# Refining a minibinder against a glyoxalase-family protein

The binder covered a patch of β-strands and adjoining loops on a glyoxalase/bleomycin resistance/dioxygenase family protein from Gammaproteobacteria. One strand of this 66-residue minibinder paired with a target strand, while its helix lay across aromatic, aliphatic and charged side chains nearby. All structures and outcomes here came from computation, and no affinity was measured.

Target sequence: MNPSAVLIHVPDVAKGLEWYKKAFPDAVTVYYPEFNFTILDLNGFSLEIVQADEKVCSGKSGTVLYWSVASLPVALAHFETLGAHLYRGPIDIENGLSMCQVEDPFGNLIGIRGATASPEP

Starting binder: RRLHVYTFGYRRNKKTGGWDVRPAGGDSDDLSADPPEVRSFARHAPELLPDDAEFVTVILLQFDDQ

Modelled complex:
């Protein structure tokens, strides 16, 4: 069994996709003209931006997904430049790592874990 | 390039006010088999959970050549 995809629910798919393309710049955009549908491919793992509605919407409860990054302060600054904001943390943990949660502009949480990193500039 | 997925369940312990951890992808003792950086993450993840939740799932995505 291999992980395949995560669905991120947003109120506007075009705006959500544009934001997530900038947030995950290493993702390869794959467009399916037959359905006018776009995914963000991260080395065989799909990040899919889908329409929220009353029954399924963006939110901060249930499951928190964490992405591994090279440097936590660099990634946090990257997300903040894009209009996300720090929601919880950061906290330092063992092995020279830190972790936090940011809120995307749509109300979803993005977890990140990475090196505590070199000193801040 | 291989993607590793680690899944952890955290249940609020009403008696202590803390959190009980259960790896959802394995058994009750599978934290000892995880890499040190994954075990460290699992121990600290509850520090970033809401006080009013009873159960939260946390998923860590890790590429093995990062």
């Amino acid at each position: 069994m291999n992980p395949s995809a995560v669905l991120i629910h947003v109120p506007d798919v075009a705006k959500g996709l544009e934001w997530y393309k900038k947030a995950f710049p290493d993702a390869v955009t794959v467009y399916y003209p037959e359905f006018n549908f776009t995914i963000l491919d991260l080395n065989g793992f799909s990040l899919e931006i889908v329409q929220a509605d009353e029954k399924v919407c963006s939110g901060k409860s249930g499951t928190v997904l964490y992405w591994s990054v090279a440097s936590l302060p660099v990634a946090l600054a990257h997300f903040e430049t894009l209009g996300a904001h720090l929601y919880r943390g950061p906290i330092d943990i063992e092995n020279g790592l830190s972790m936090c949660q940011v809120e995307d502009p749509f109300g979803n949480l993005i977890g990140i874990r990475g090196a505590t990193a070199s000193p801040e500039p | 390039r291989r993607l590793h997925v680690y899944t952890f369940g955290y249940r609020r312990n009403k008696k202590t006010g803390g959190w009980d951890v259960r790896p959802a992808g394995g058994d009750s003792d599978d934290l000892s088999a995880d890499p040190p950086e994954v075990r460290s993450f699992a121990r600290h993840a509850p520090e970033l959970l809401p006080d009013d939740a009873e159960f939260v799932t946390v998923i860590l995505l890790q590429f093995d050549d990062q």

Mutations are numbered on the binder. Each candidate was built from, and compared with, the best design so far, called the parent.

## V38K, F41A and L60V

With V38K, F41A and L60V, binding would probably be severely compromised. In the parent, the binder's helical F41 rested against target Y66, M99 and R113, and L60 reached Y66 and R113 from the paired strand. Shrinking both plausibly hollowed out this shared cluster, while V38K put a positive charge near target R113. The candidate had no reliable bound structure, so these explanations remained inferences.

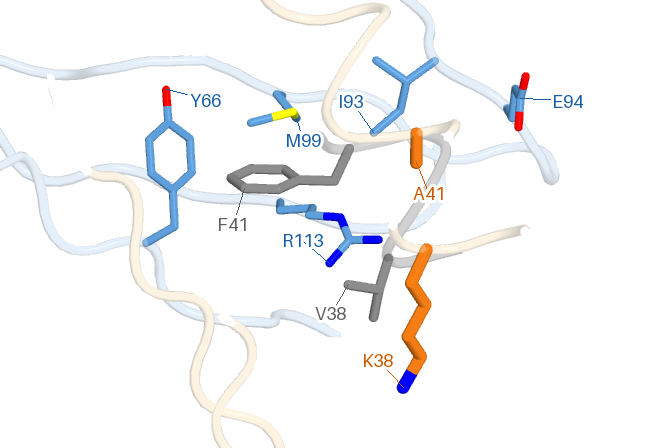
F41A and V38K near target Y66, M99 and R113, with old side chains in gray, new ones in orange and target residues in blue. Here and below, any dashes link polar atoms that lie close in one sampled model; the text goes by what most predictions agree on, which may be fewer bonds.

## L3I, F41E and R43G

Following L3I, F41E and R43G, the target was predicted to be bound far less well, and no convincing complex emerged. Binder L3 had touched target F45, and binder R43 had formed a salt bridge with target E94. Glycine could not supply that bridge and tends to destabilize helices. Glutamate at 41 also put a charge where a ring had met target Y66 and M99, a likely cost even with target R113 nearby.

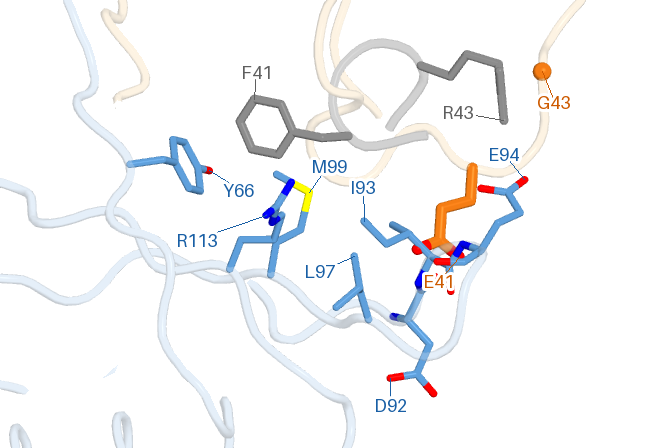
F41E and R43G, laid onto the parent's pose, near target Y66, E94, M99 and R113.

## E37D and D64S

Computed scoring placed E37D with D64S below the parent. Binder E37 had only grazed target N95, L97 and R113, whereas the shorter aspartate gained a salt bridge and a backbone hydrogen bond with R113. Binder position 64, in a loop, made no lasting contact before or after. The contacts did not explain the decline, and a new salt bridge was no guarantee of a better design.

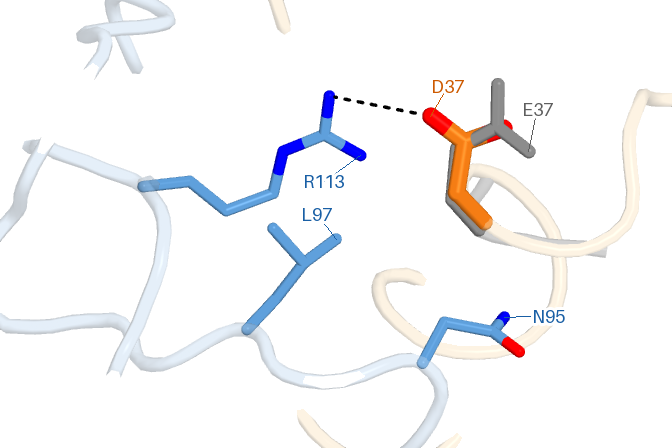
E37D beside target N95, L97 and R113.

## P36Y and I59L

Relative to the parent, P36Y and I59L made the predicted interaction much weaker, leaving the binding mode unresolved. Binder I59 had nestled against target T63 and L65, its backbone hydrogen-bonded to target V64 and Y66. Leucine is equally large but lacks the β-branching that suits a strand. Alternatively, tyrosine may have disturbed the helix at binder P36, which had only brushed target N95.

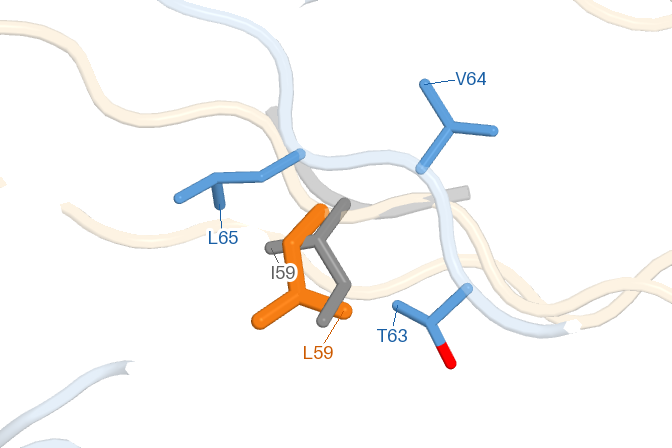
I59L beside target T63, V64 and L65.

## R1F, P36V and Q62M

The candidate carrying R1F, P36V and Q62M was set against the parent, and its predicted binding was far inferior, with no dependable placement on the target. Binder Q62 had hydrogen-bonded to target R113, a role methionine fills poorly. Binder R1 and P36 had merely skimmed target N43 and N95, respectively. Both replacements of P36 had now accompanied large setbacks, although neither was tested alone.

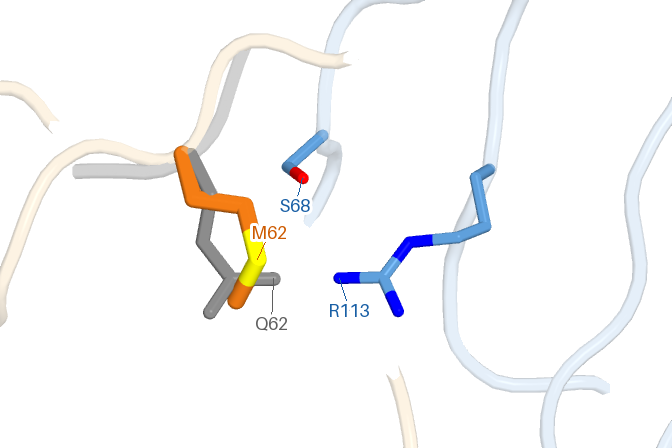
Q62M near target S68 and R113.

## E47M, L61K and F63L

The computed effect of E47M, L61K and F63L on binding was strongly unfavorable. Binder L61 had sat among target F45, L65 and W67, while its backbone bonded to target Y66 and S68. No trustworthy complex was obtained, but burying lysine's charge in that hydrophobic pocket seemed the likeliest problem. The other mutations altered binder E47, which had leaned on target I91, and binder F63, which had met target N43.

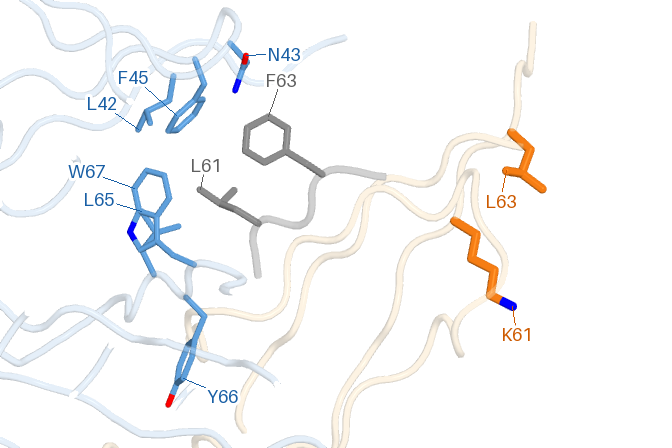
L61K and F63L, laid onto the parent's pose, near target N43, F45, L65 and W67.

## L3A, E37F and A45Q

If L3A, E37F and A45Q were made, binding would probably suffer greatly. Alanine at binder position 3 was likely too short to keep leucine's contact with target F45, and phenylalanine at 37 removed a negative charge near target R113. Binder A45 had been in only marginal contact with target M99. Without a credible bound model, the contributions could not be separated.

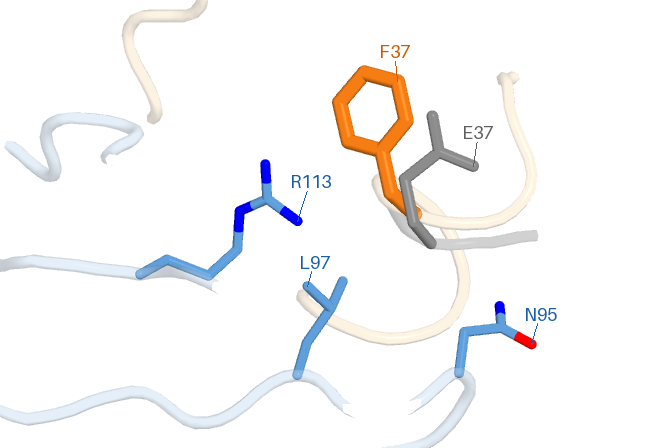
E37F near target N95, L97 and R113.

## A45Q, F55V and F63W

Following A45Q, F55V and F63W, the target was predicted to be bound better, and this candidate became the parent. Glutamine at binder position 45 reached target Y66, both lying against it and hydrogen-bonding to it. Tryptophan at 63 brought a broader ring against target W67, where phenylalanine had met N43. Binder V55 lightly touched target G62, whereas F55 had made no persistent contact.

The new contacts with target aromatics plausibly helped, though no single mutation could be credited. A45Q had also appeared in the previous candidate, showing that a rejected combination need not condemn every member.

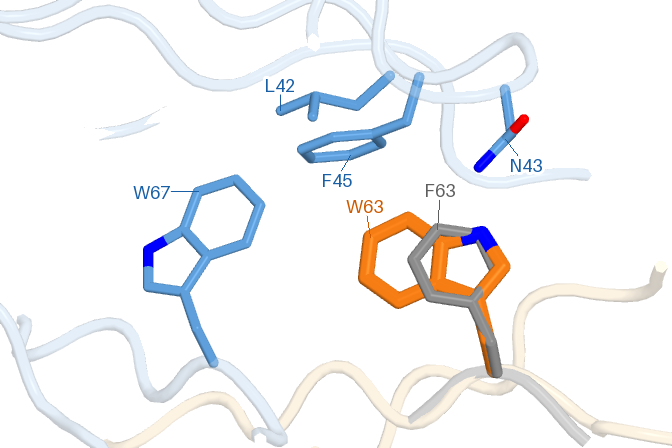
F63W near target L42, N43, F45 and W67.

## H4Y, S40A and L48D

Computed scoring put H4Y, S40A and L48D far below the parent, with no well-defined complex. Binder L48 had been lodged against target R88, I91, M99 and C100, with a backbone hydrogen bond to target Q101. Short, charged aspartate was presumably a poor match for that largely nonpolar cradle. S40A removed a hydroxyl at a position that had hydrogen-bonded to target E94, while binder H4 had made no consistent contact.

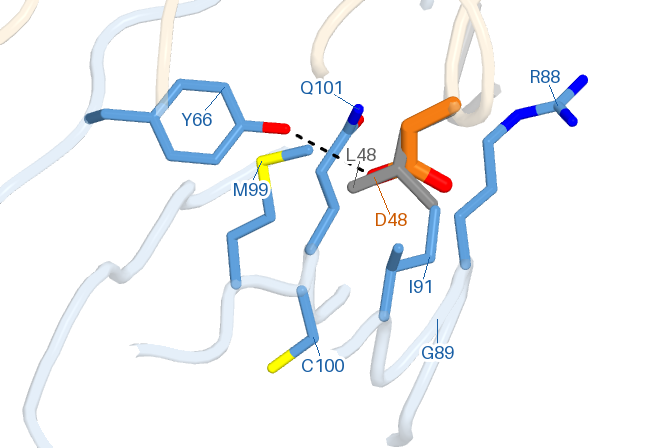
L48D among target R88, I91, M99, C100 and Q101.

## R1S and E47Q

Relative to the parent, R1S and E47Q made the predicted interaction stronger, and both were carried forward. Serine at the binder's N-terminus gave up arginine's glancing contact with target N43. Glutamine at 47 lay against target I91 just as glutamate had, so that contact did not require a charge. No new contact accounted for the gain.

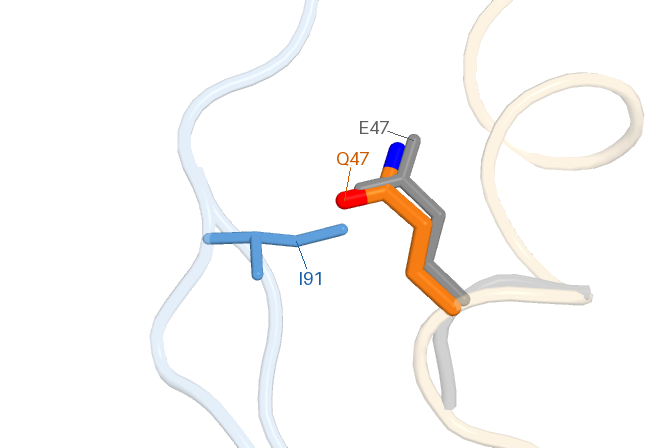
E47Q beside target I91.

## S40Y and L61F

The S40Y and L61F candidate was compared with the new parent, and its modelled binding was much poorer, with its position on the target uncertain. Phenylalanine kept binder position 61 hydrophobic but may have been too bulky for the space between target F45, L65 and W67. Tyrosine at 40 likewise put a large ring where a small serine had fitted against target E94. Crowding at either site was plausible.

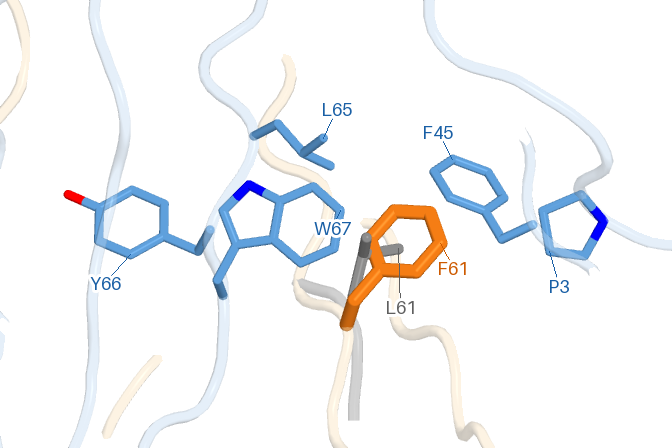
L61F among target F45, L65 and W67.

## F41W, Q62F and W63F

The predicted effect of F41W, Q62F and W63F was strongly unfavorable, although the candidate retained a modelled binding pose. Binder W41 still met target Y66, M99 and R113. However, F62 lost glutamine's hydrogen bond to target R113 and only grazed that residue and S68, while F63 kept target N43 but traded W67 for L42.

Elsewhere, binder Q45 gained contact with target M99, and binder L48 lost its backbone hydrogen bond to target Q101. The larger ring at 41 may have nudged the helix, though this was not isolated from the losses along the strand.

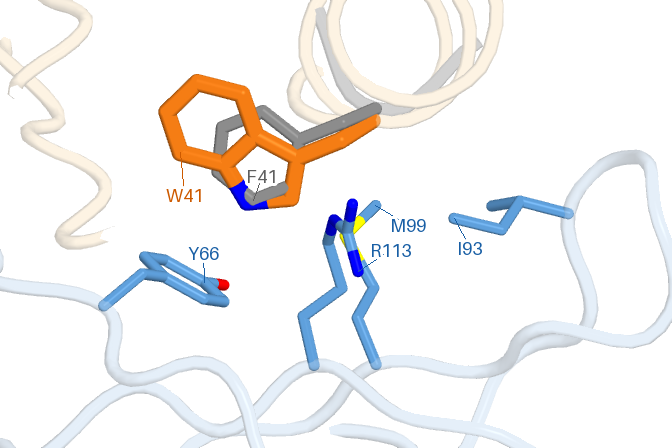
F41W beside target Y66, I93, M99 and R113.

## L3M, L49I and V58E

With L3M, L49I and V58E, binding would probably be badly impaired, and the complex could not be modelled with confidence. Binder V58 had rested on target Y66, and glutamate replaced this strand-friendly hydrophobic residue with a charged one. L3M altered the side chain meeting target F45. L49I added β-branching to a binder loop whose backbone had hydrogen-bonded to target R88, possibly changing its shape.

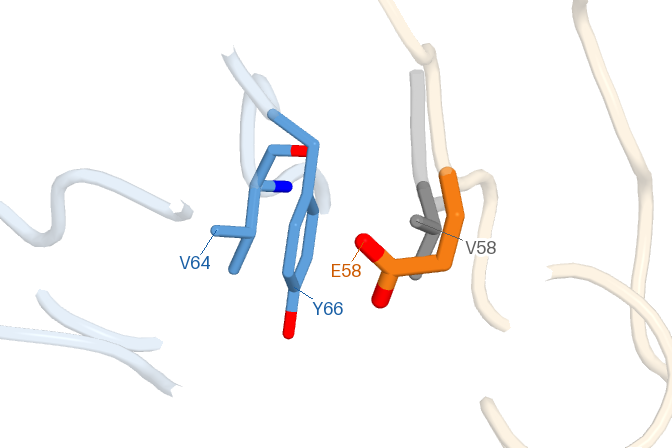
V58E beside target V64 and Y66.

## L49M, P50L and D51N

Following L49M, P50L and D51N, the target was expected to be bound far more weakly, and no clear binding mode remained. This binder loop had held target R88 through the backbone of L49 and a salt bridge from D51, with P50 lightly touching target K60 and R88. Asparagine removed the bridging charge, and losing proline may have loosened the loop.

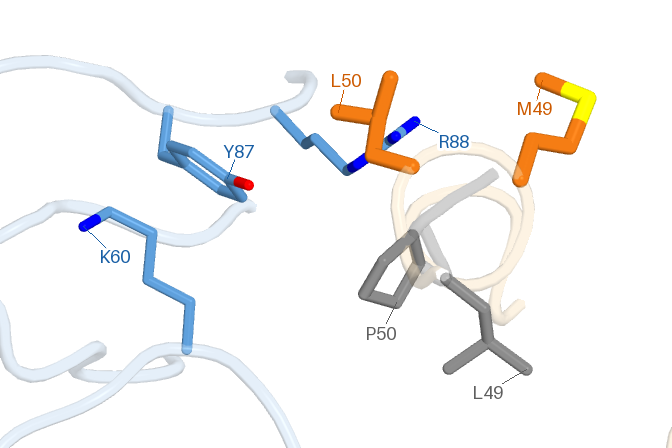
P50L and L49M, laid onto the parent's pose, near target K60, Y87 and R88.

## Q45N, I59R and W63T

Computed scoring ranked Q45N, I59R and W63T far beneath the parent, without a reliable structure. Asparagine at binder position 45 may have fallen short of target Y66, and threonine at 63 offered no ring for target N43 and W67. Arginine at 59 introduced a long, charged side chain against target T63 and L65. Together with I59L, this suggested, without proving, a preference for isoleucine's shape.

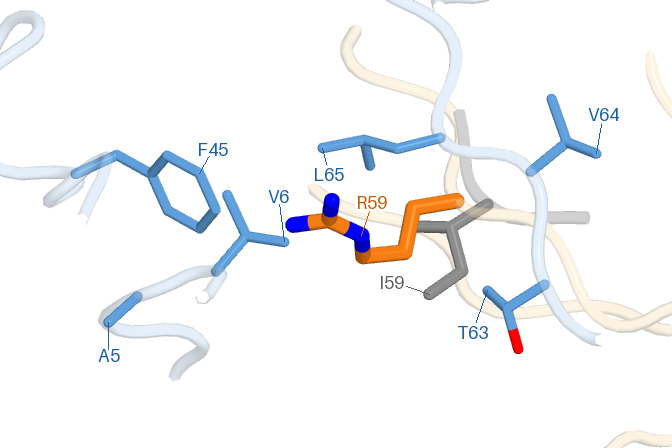
I59R, laid onto the parent's pose, near target F45, T63, V64 and L65.

## G9E, S40A and Q47E

Relative to the parent, G9E, S40A and Q47E strengthened the predicted interaction, and all were kept. Binder A40 still nestled against target E94 but lost serine's hydrogen bonds to it. Position 47 returned to glutamate and stayed on target I91, while position 9 remained without a stable target contact.

The contacts did not explain the gain, although alanine may have steadied the helix, and replacing glycine may have firmed up the binder's first strand. S40A was evidently tolerable here, pointing suspicion for its earlier setback toward L48D or H4Y.

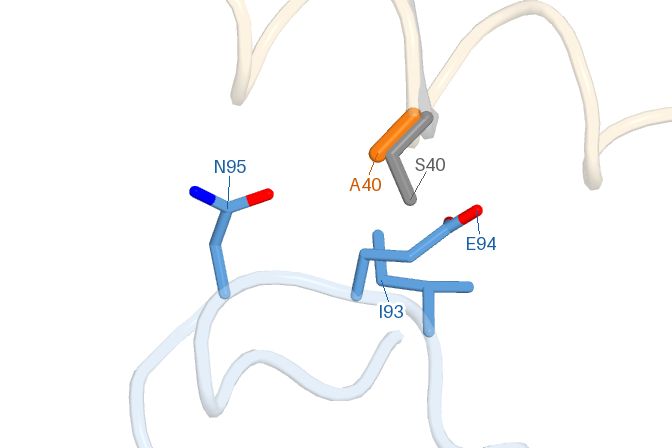
S40A beside target I93, E94 and N95.

## The resulting design

That last candidate was the best overall, with a confidently modelled interface and predicted binding far better than the starting binder's. Its net mutations were R1S, G9E, S40A, A45Q, F55V and F63W.

Final binder: SRLHVYTFEYRRNKKTGGWDVRPAGGDSDDLSADPPEVRAFARHQPELLPDDAEVVTVILLQWDDQ

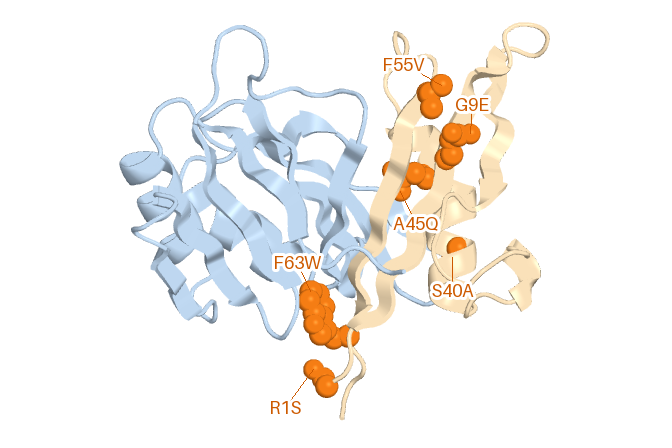
The final complex, with the target in pale blue, the binder in pale orange and side chains that differ from the start as orange spheres.

## What this target wants from a binder

The predictions favored a binder strand whose T57, I59 and L61 paired through their backbones with the target stretch from G62 to S68. Aliphatic I59 and L61 covered target L65 and its neighbors, while binder V58 and L60 met target Y66. The strand ended with a hydrogen-bonding Q62 for target R113 and a broad W63 ring against target N43 and W67. Binder L3 added hydrophobic cover on target F45.

On the binder's helix, the models favored F41 against target Y66, M99 and R113, a glutamine at 45 reaching Y66, and L48 against target R88, I91 and M99. Target E94 was met by a small residue at binder position 40, a salt bridge from R43 and a hydrogen bond from H44. Binder position 47 accepted glutamate or glutamine.

Because mutations always came in groups, the warnings applied to combinations. The predictions disfavored those that put charges at binder positions 41, 48, 58, 59 or 61, resized F41, added bulk at 40 or 61, made Q62 nonpolar, or rebuilt the loop facing target R88.